The target is the tRNA splicing endonuclease of Metallosphaera yellowstonensis.

Target sequence: MIETDLSHYLINLTSVKEGHYDDIVSKIIDGRIDEITDRLTELATNEENGWNKLVVYLDLRMRGKRLANSNIPNVVSVVDRSDKPTTFVMIASETRPINLVRLIKLLDLSKSLGVNVVLAIVDKYGDVTYYSLEEINLLK

Starting nanobody, numbered sequentially along the chain: EVQLVESGGGQVETGGSLRLSCQASGSIRFFFLQAWFRQRPGKEREFVATILSILNDITYGSSVKGRFTISRDNAKSTVYLQMNSLKPEDTAVYYCYAFGKKVSSWGQGTQVTVSS

Backbone model:
């Protein structure tokens, strides 16, 4: 219960900062691109803050997933109908190294919350490859 | 830098057909999103059609659905708009738009005139 409350709190804290991704994605899906072309220009030129997250957000929405943003950089949450997180999607670019410290911290958090971790790799064309990640204990 | 060049505009009678092309300059490029817009005389620019790389999802504006078809040929770096059953209210300058990593570009436009 405390873990569930913390998970919900984290998601709510980030939704204000990243609500515009949901708006942008909705407008793309609805064909209202003329309303957001300046925002798309900004995202196209800003790899660190924009492009990869937009691509993954749209890809997951088009696949029918319910999404929430998180206060964790480059992470998007898949949520169930009650807005409880089920999966943390860590977003990375094909052209940049993955920060292992951040990945390990995300895996630790996901264990305490009982959620899955997925790594999403975005190439320069916007194709996304998803990898399921989990810590395993190898016994002799 | 990507430049987009529209072609295929011109004058046609009501009920006729035209095929617009929008070719990207330079090397062949795969784009995440490509779209057609139009601007009718005295009106604001309006959405015509979109094609996304995701699932090859296609969306049309309500006024053109069933009459217009968007398609693309990645080998030629070209997106097309096949316009059938044209009406005088389709008279406009048609613009293409392409979006992807480090690309957010508009074409210069091509005029389509449909006479009654």
């Amino acid at each position: 219960m405390i873990e569930t409350d913390l998970s919900h709190y984290l998601i709510n804290l980030t939704s204000v900062k990243e609500g515009h991704y949901d708006d942008i994605v909705s407008k793309i899906i609805d064909g209202r691109i003329d309303e957001i072309t300046d925002r798309l220009t900004e995202l196209a030129t800003n790899e660190e803050n924009g492009w990869n997250k937009l691509v993954v957000y749209l890809d997951l929405r088009m696949r029918g997933k319910r999404l929430a943003n998180s206060n964790i950089p480059n992470v998007v949450s898949v949520v169930d109908r009650s807005d409880k997180p089920t999966t943390f999607v860590m977003i990375a670019s094909e052209t940049r190294p993955i920060n292992l410290v951040r990945l390990i911290k995300l895996l630790d958090l996901s264990k305490s919350l009982g959620v899955n971790v997925v790594l999403a790799i975005v190439d320069k064309y916007g194709d996304v490859t998803y990898y399921s990640l989990e810590e395993i204990n190898l016994l002799k | 830098e990507v430049q987009l060049v529209e072609s295929g505009g011109g004058q046609v009678e009501t009920g006729g057909s035209l095929r617009l092309s929008c070719q990207a300059s330079g090397s062949i490029r795969f784009f995440f999103l490509q779209a057609w817009f139009r601007q009718r005389p005295g009106k604001e620019r309006e959405f015509v059609a979109t094609i996304l790389s995701i699932l090859n999802d296609i969306t049309y504006g309500s006024s053109v659905k069933g009459r217009f078809t968007i398609s693309r040929d990645n080998a030629k770096s070209t997106v097309y708009l096949q316009m059938n059953s044209l009406k005088p209210e389709d008279t406009a300058v048609y613009y293409c738009y392409a979006f992807g990593k480090k690309v957010s570009s508009w074409g210069q436009g091509t005029q389509v005139t449909v006479s009654s």

All structures and changes in binding described here come from prediction, not measurement.

What happens when the starting nanobody, our first template, takes the mutations L52Q/Y97T? The mutant ranks far lower. In the template, Leu52 in CDR2 rests against the target's Ile28 and Leu58, and Tyr97 in CDR3 against its Ile33, Thr37 and Leu40. The mutant has no reliable pose, but a polar glutamine and a short threonine probably cover these largely hydrophobic patches poorly.

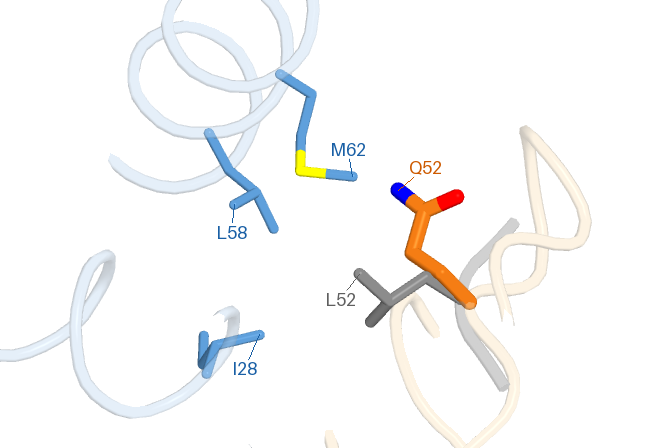
L52Q laid onto the template's pose, with the old side chain gray, the new one orange and target Ile28, Leu58 and Met62 blue. Throughout, dashed lines are the polar contacts of just the one model drawn; only those that persist from model to model count as bonds in the text.

How does F99W/K101P in CDR3 fare? Predicted affinity decreases. Phe99 sits among the target's Leu40, Ala44, Trp51 and Leu54, while Lys101 touches its Trp51 and Lys124. The mutant cannot be placed with confidence, and the effect of the larger ring cannot be separated from that of proline's rigid backbone.

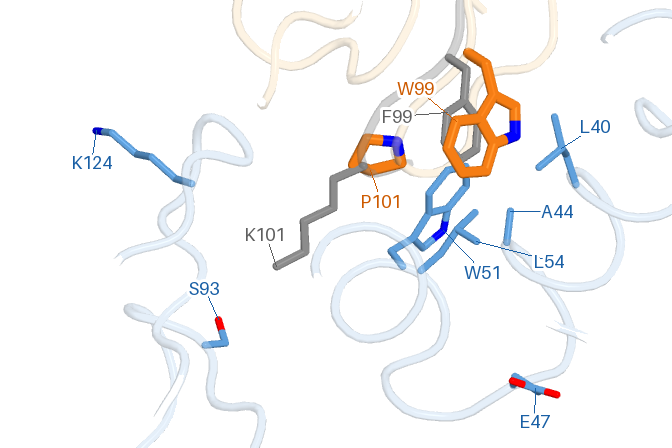
F99W/K101P with target Leu40, Ala44, Trp51, Leu54 and Lys124.

What about reversing a CDR2 charge with D57R? This is predicted to be harmful. Asp57 lies against the target's Met62, an uncharged neighbor, and with the mutant's pose uncertain, the contacts do not explain the loss.

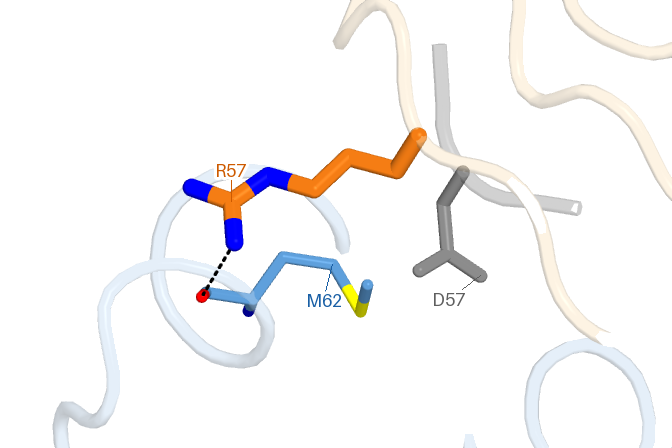
D57R beside target Met62.

And adding two positive charges with F32K/S104R? The mutant is inferior by the score. Phe32 in CDR1 meets the target's Trp51, Val55 and Leu58, and Ser104 in CDR3 hydrogen-bonds to its Thr41. No dependable pose emerges, but burying a lysine among hydrophobic residues could be costly, as could replacing the small serine.

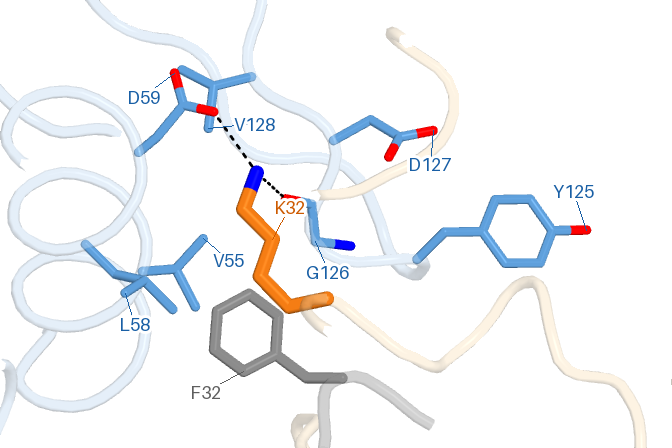
F32K near target Val55, Leu58, Asp59 and Tyr125.

What does L52I, a swap between isomers, do? It lowers predicted affinity and leaves the pose unresolved. Isoleucine is as hydrophobic as leucine but branches nearer the backbone, which suggests that shape matters where this position meets the target's Ile28 and Leu58.

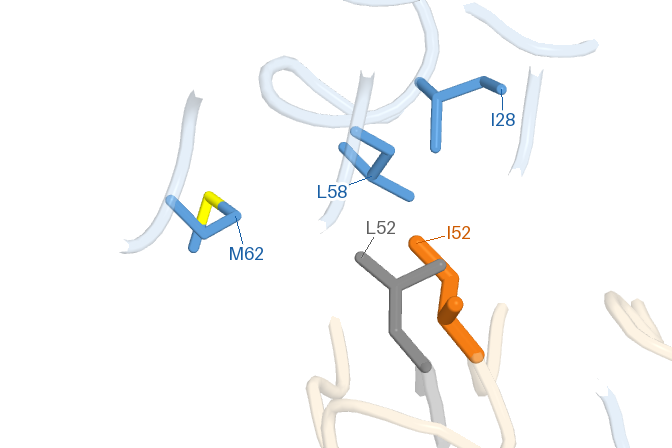
L52I with target Ile28, Leu58 and Met62.

Does K101R in CDR3 make a difference? It ranks about the same, so the template stays. Arginine keeps lysine's contacts with the target's Trp51 and Lys124 and adds a salt bridge to its Glu47. Such pairs often yield little, because both charges already interact well with water.

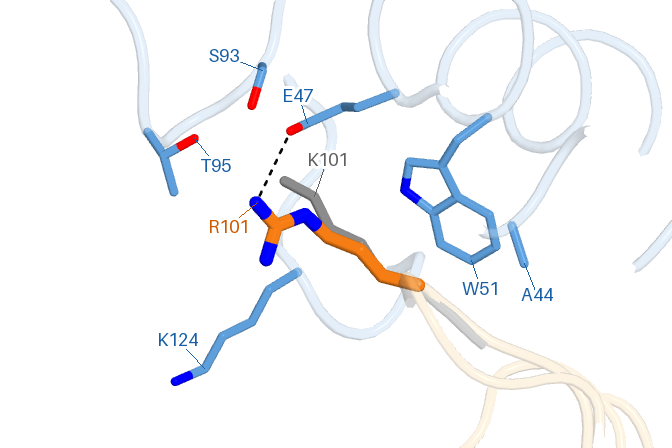
K101R with target Glu47, Trp51 and Lys124.

What comes of trading a CDR1 ring for an aliphatic chain with F32L? Predicted affinity increases, and this mutant becomes the template. Leu32 still touches the target's Trp51 and Leu58 but gives up Val55. Elsewhere, binder Arg29, Phe30 and Leu52 gain contacts with target Tyr125, Lys124 and Met62, respectively. The smaller hydrophobic side chain may let the surrounding loops settle closer.

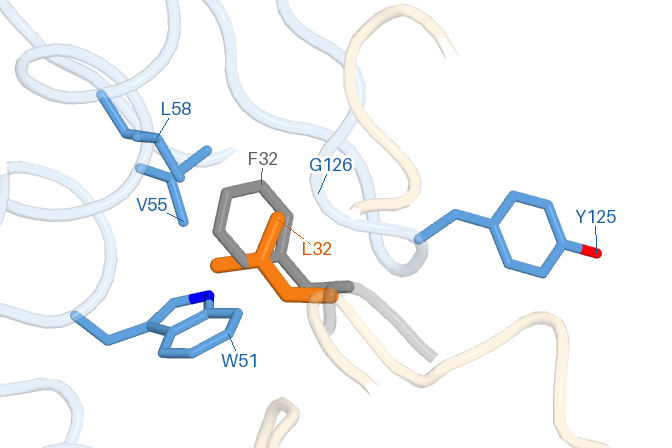
F32L with target Trp51, Val55, Leu58 and Tyr125.

How does CDR3 respond to G100R? The mutant ranks far lower. Gly100 only grazes the target's Ala44 and Trp51, and the arginine version finds no convincing pose. There may be no room for a large side chain, or the loop may need a backbone shape that glycine adopts easily.

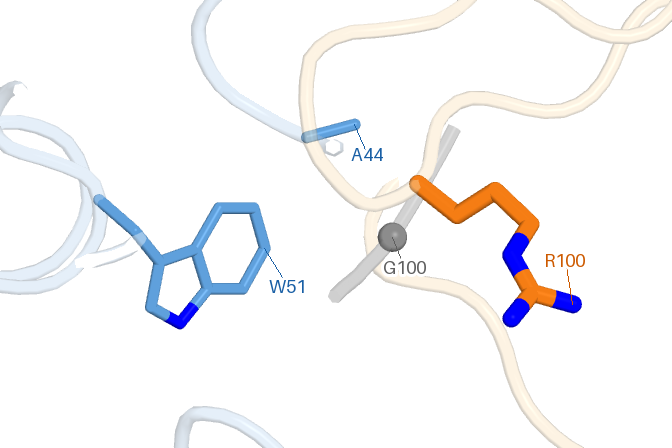
G100R laid onto the template's pose, beside target Ala44 and Trp51.

What if CDR2 takes T50I/L52S? Predicted affinity drops sharply. Thr50 makes only slight contact with the target's Gly31 and Ile33, whereas Leu52 nestles against its Ile28 and Met62. The new contacts are uncertain. Losing leucine's hydrophobic bulk is a plausible cause, though Ile50 may contribute.

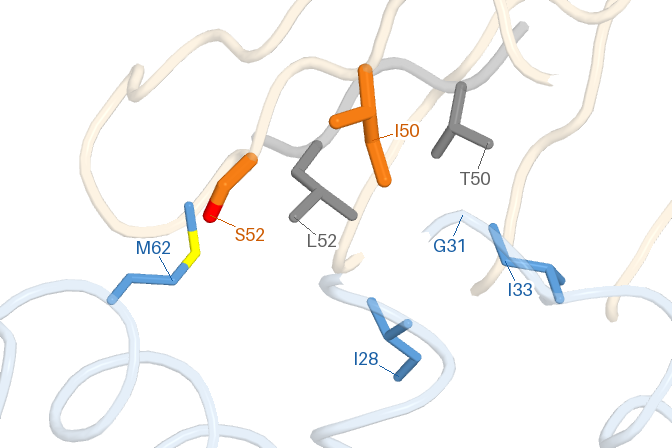
T50I/L52S with target Ile28, Gly31, Ile33 and Met62.

What about S53K in the same loop? It is predicted to be helpful and joins F32L in the template. Ser53 has no consistent partner, but Lys53 forms a salt bridge with the target's Asp127 and a hydrogen bond to the backbone of its Tyr125. Lysine's length and charge seem to turn an idle position into a polar anchor.

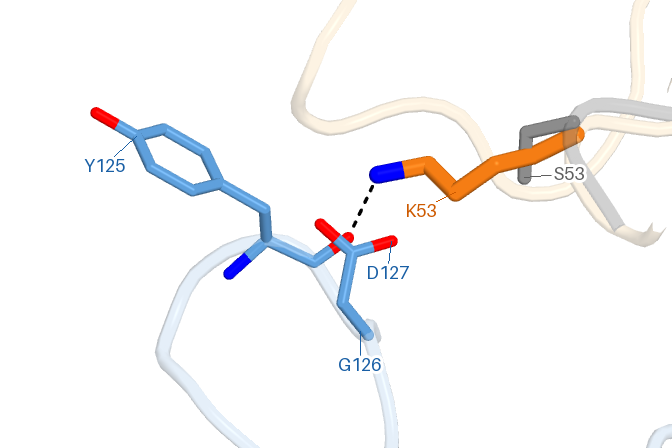
S53K with target Tyr125, Gly126 and Asp127.

Where does a pair of threonines, L52T/D57T, rank? Lower than the template. Both still touch the target's Met62, but position 52 no longer reaches its Ile28. Binder Tyr97 also loses target Leu40, while binder Thr59 gains target Gly31. The result fits a preference for leucine at 52, although neither mutation is isolated.

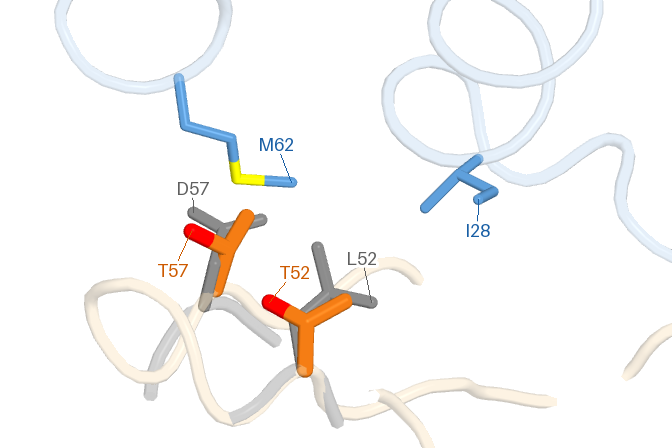
L52T/D57T with target Ile28 and Met62.

How does L32V/S104Q compare? It is far inferior by the score. Val32 keeps the target's Trp51 but loses Leu58. Gln104 retains a hydrogen bond to target Thr41 and adds one to the backbone of Thr37, while binder Tyr97 trades target Leu40 for Thr37. The lost hydrophobic packing may outweigh the added bond, though either mutation could be responsible.

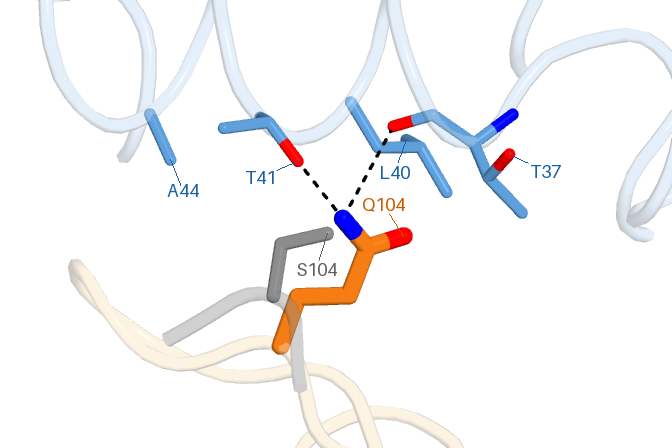
S104Q with target Thr37, Leu40, Thr41 and Ala44.

What does K101R do on the present template? Predicted affinity is essentially unchanged, and Lys101 stays. Either residue simply leans on the target's Trp51, presumably through the hydrocarbon stretch they share.

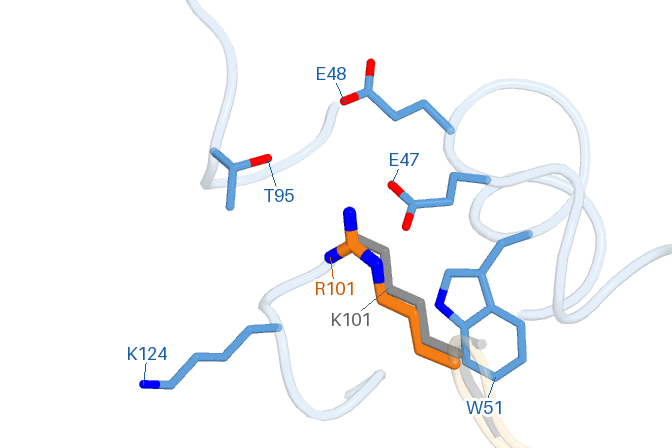
K101R near target Glu47, Glu48, Trp51 and Lys124.

And what happens with D57R/F99W? Predicted affinity increases greatly, and both mutations enter the template. Arg57 keeps the contact with target Met62 and reaches Ile29, touching it and hydrogen-bonding to its backbone. Trp99 retains the target's Leu40, Trp51 and Leu54, exchanges Ala44 for Ile28 and Leu43, and hydrogen-bonds to the Leu40 backbone. Binder Thr59 also meets target Gly31, and binder Lys102 forms a salt bridge with target Glu48.

The indole appears to fill the hydrophobic pocket more completely while finding a partner for its NH group. Yet D57R alone and F99W with K101P both rank lower on the starting nanobody. The gain may depend on the pairing, on Leu32 and Lys53, or on the absence of proline, so neither mutation can take sole credit.

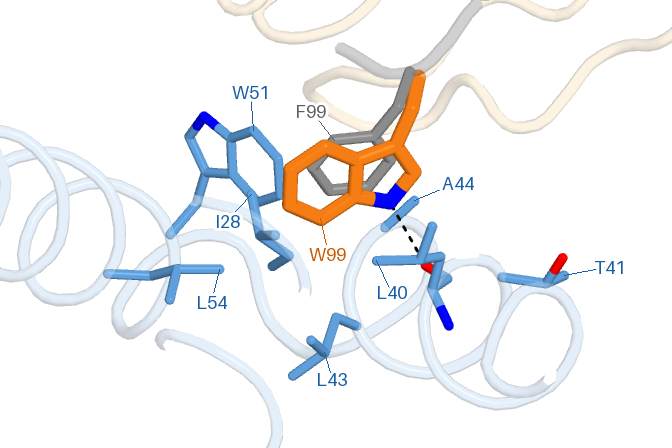
F99W among target Ile28, Leu40, Leu43, Trp51 and Leu54.

What about a hydrophobic side chain next door, with G100L? It is predicted to be very harmful. Glycine's light brush with the target's Ala44 and Trp51 gives way to an undetermined pose. Since leucine and arginine both fare badly, size or backbone geometry is a likelier cause than charge.

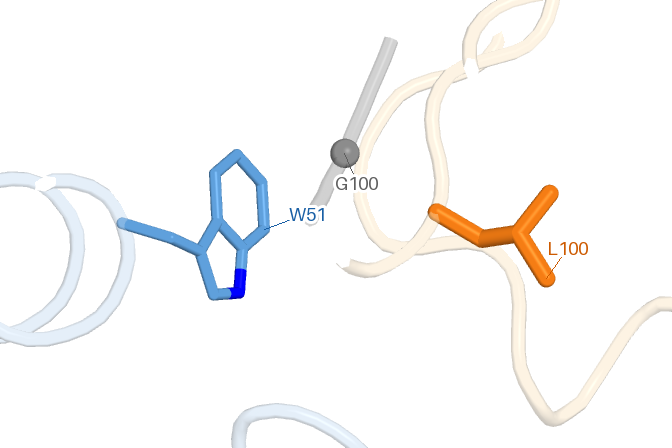
G100L beside target Trp51.

Does R29K in CDR1 shift the ranking? Hardly at all, and the template keeps Arg29. Lysine lies against the target's Tyr125 just as arginine does. The salt bridge from binder Lys102 to target Glu48 disappears, apparently at little cost.

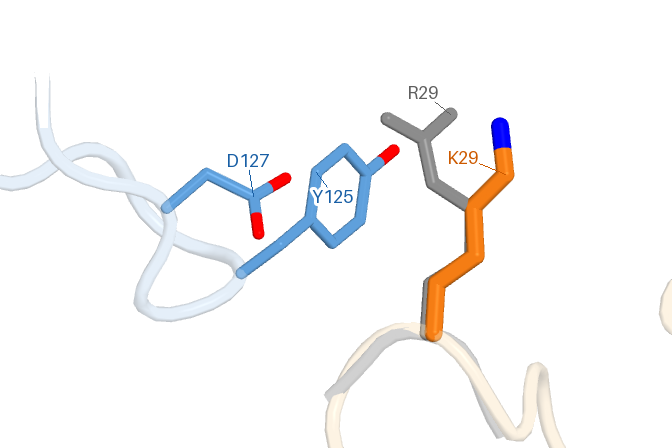
R29K with target Tyr125 and Asp127.

How does Q34V/K101R turn out? It is predicted to be harmless but brings no gain, so it is not kept. Position 34 in CDR1 has no stable target contact with either side chain. Arg101 stays on the target's Trp51 and pairs with its Glu48 as binder Lys102 lets go, so one salt bridge may simply replace another.

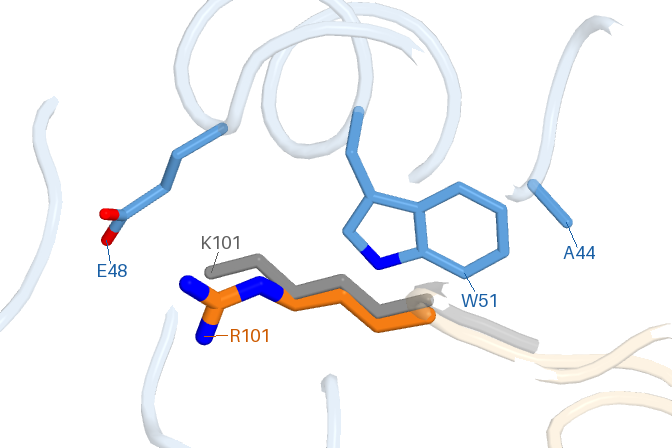
K101R with target Ala44, Glu48 and Trp51.

The best design overall carries F32L/S53K/D57R/F99W and ranks far higher than the start, with a confidently predicted interface.

Its sequence: EVQLVESGGGQVETGGSLRLSCQASGSIRFFLLQAWFRQRPGKEREFVATILKILNRITYGSSVKGRFTISRDNAKSTVYLQMNSLKPEDTAVYYCYAWGKKVSSWGQGTQVTVSS

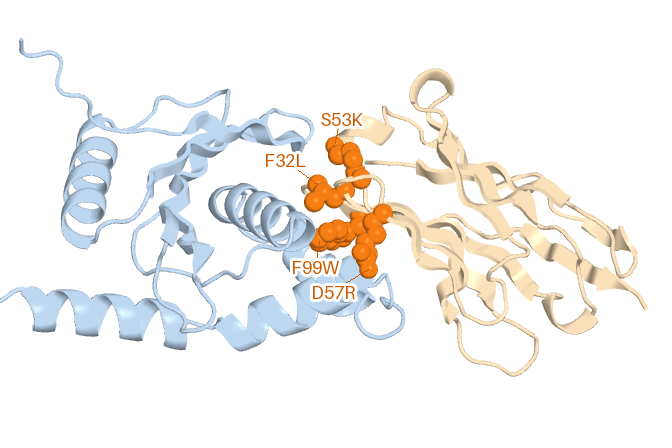
The final complex, with the target pale blue, the binder pale orange and the F32L/S53K/D57R/F99W side chains as orange spheres.

Against this target, the predictions favor closely fitted hydrophobic side chains on its helices. Binder Trp99 occupies the pocket lined by target Ile28, Leu40, Leu43, Trp51 and Leu54. Leucine is preferred at binder position 32, beside target Trp51, and at 52, against target Ile28 and Met62. Binder Leu33, Phe37 and Tyr97 surround target Ile33, and binder Ile54 covers target Leu58 and Met62, though none of these four is tested alone.

Around this core, the predictions favor long, positively charged side chains that reach the target's backbone: Lys53 toward Tyr125 and the nearby Asp127 carboxylate, and Arg57, in company with Trp99, toward Ile29. Lysine and arginine serve equally at binder positions 29 and 101, and salt bridges to target Glu47 or Glu48 appear to add little. The changes to avoid are a bulky residue in place of binder Gly100 and replacement of Leu52, even by isoleucine. On the weaker evidence of paired mutations, the predictions also favor keeping the binder's Tyr97 and Ser104, and avoiding lysine or valine at 32 and proline at 101.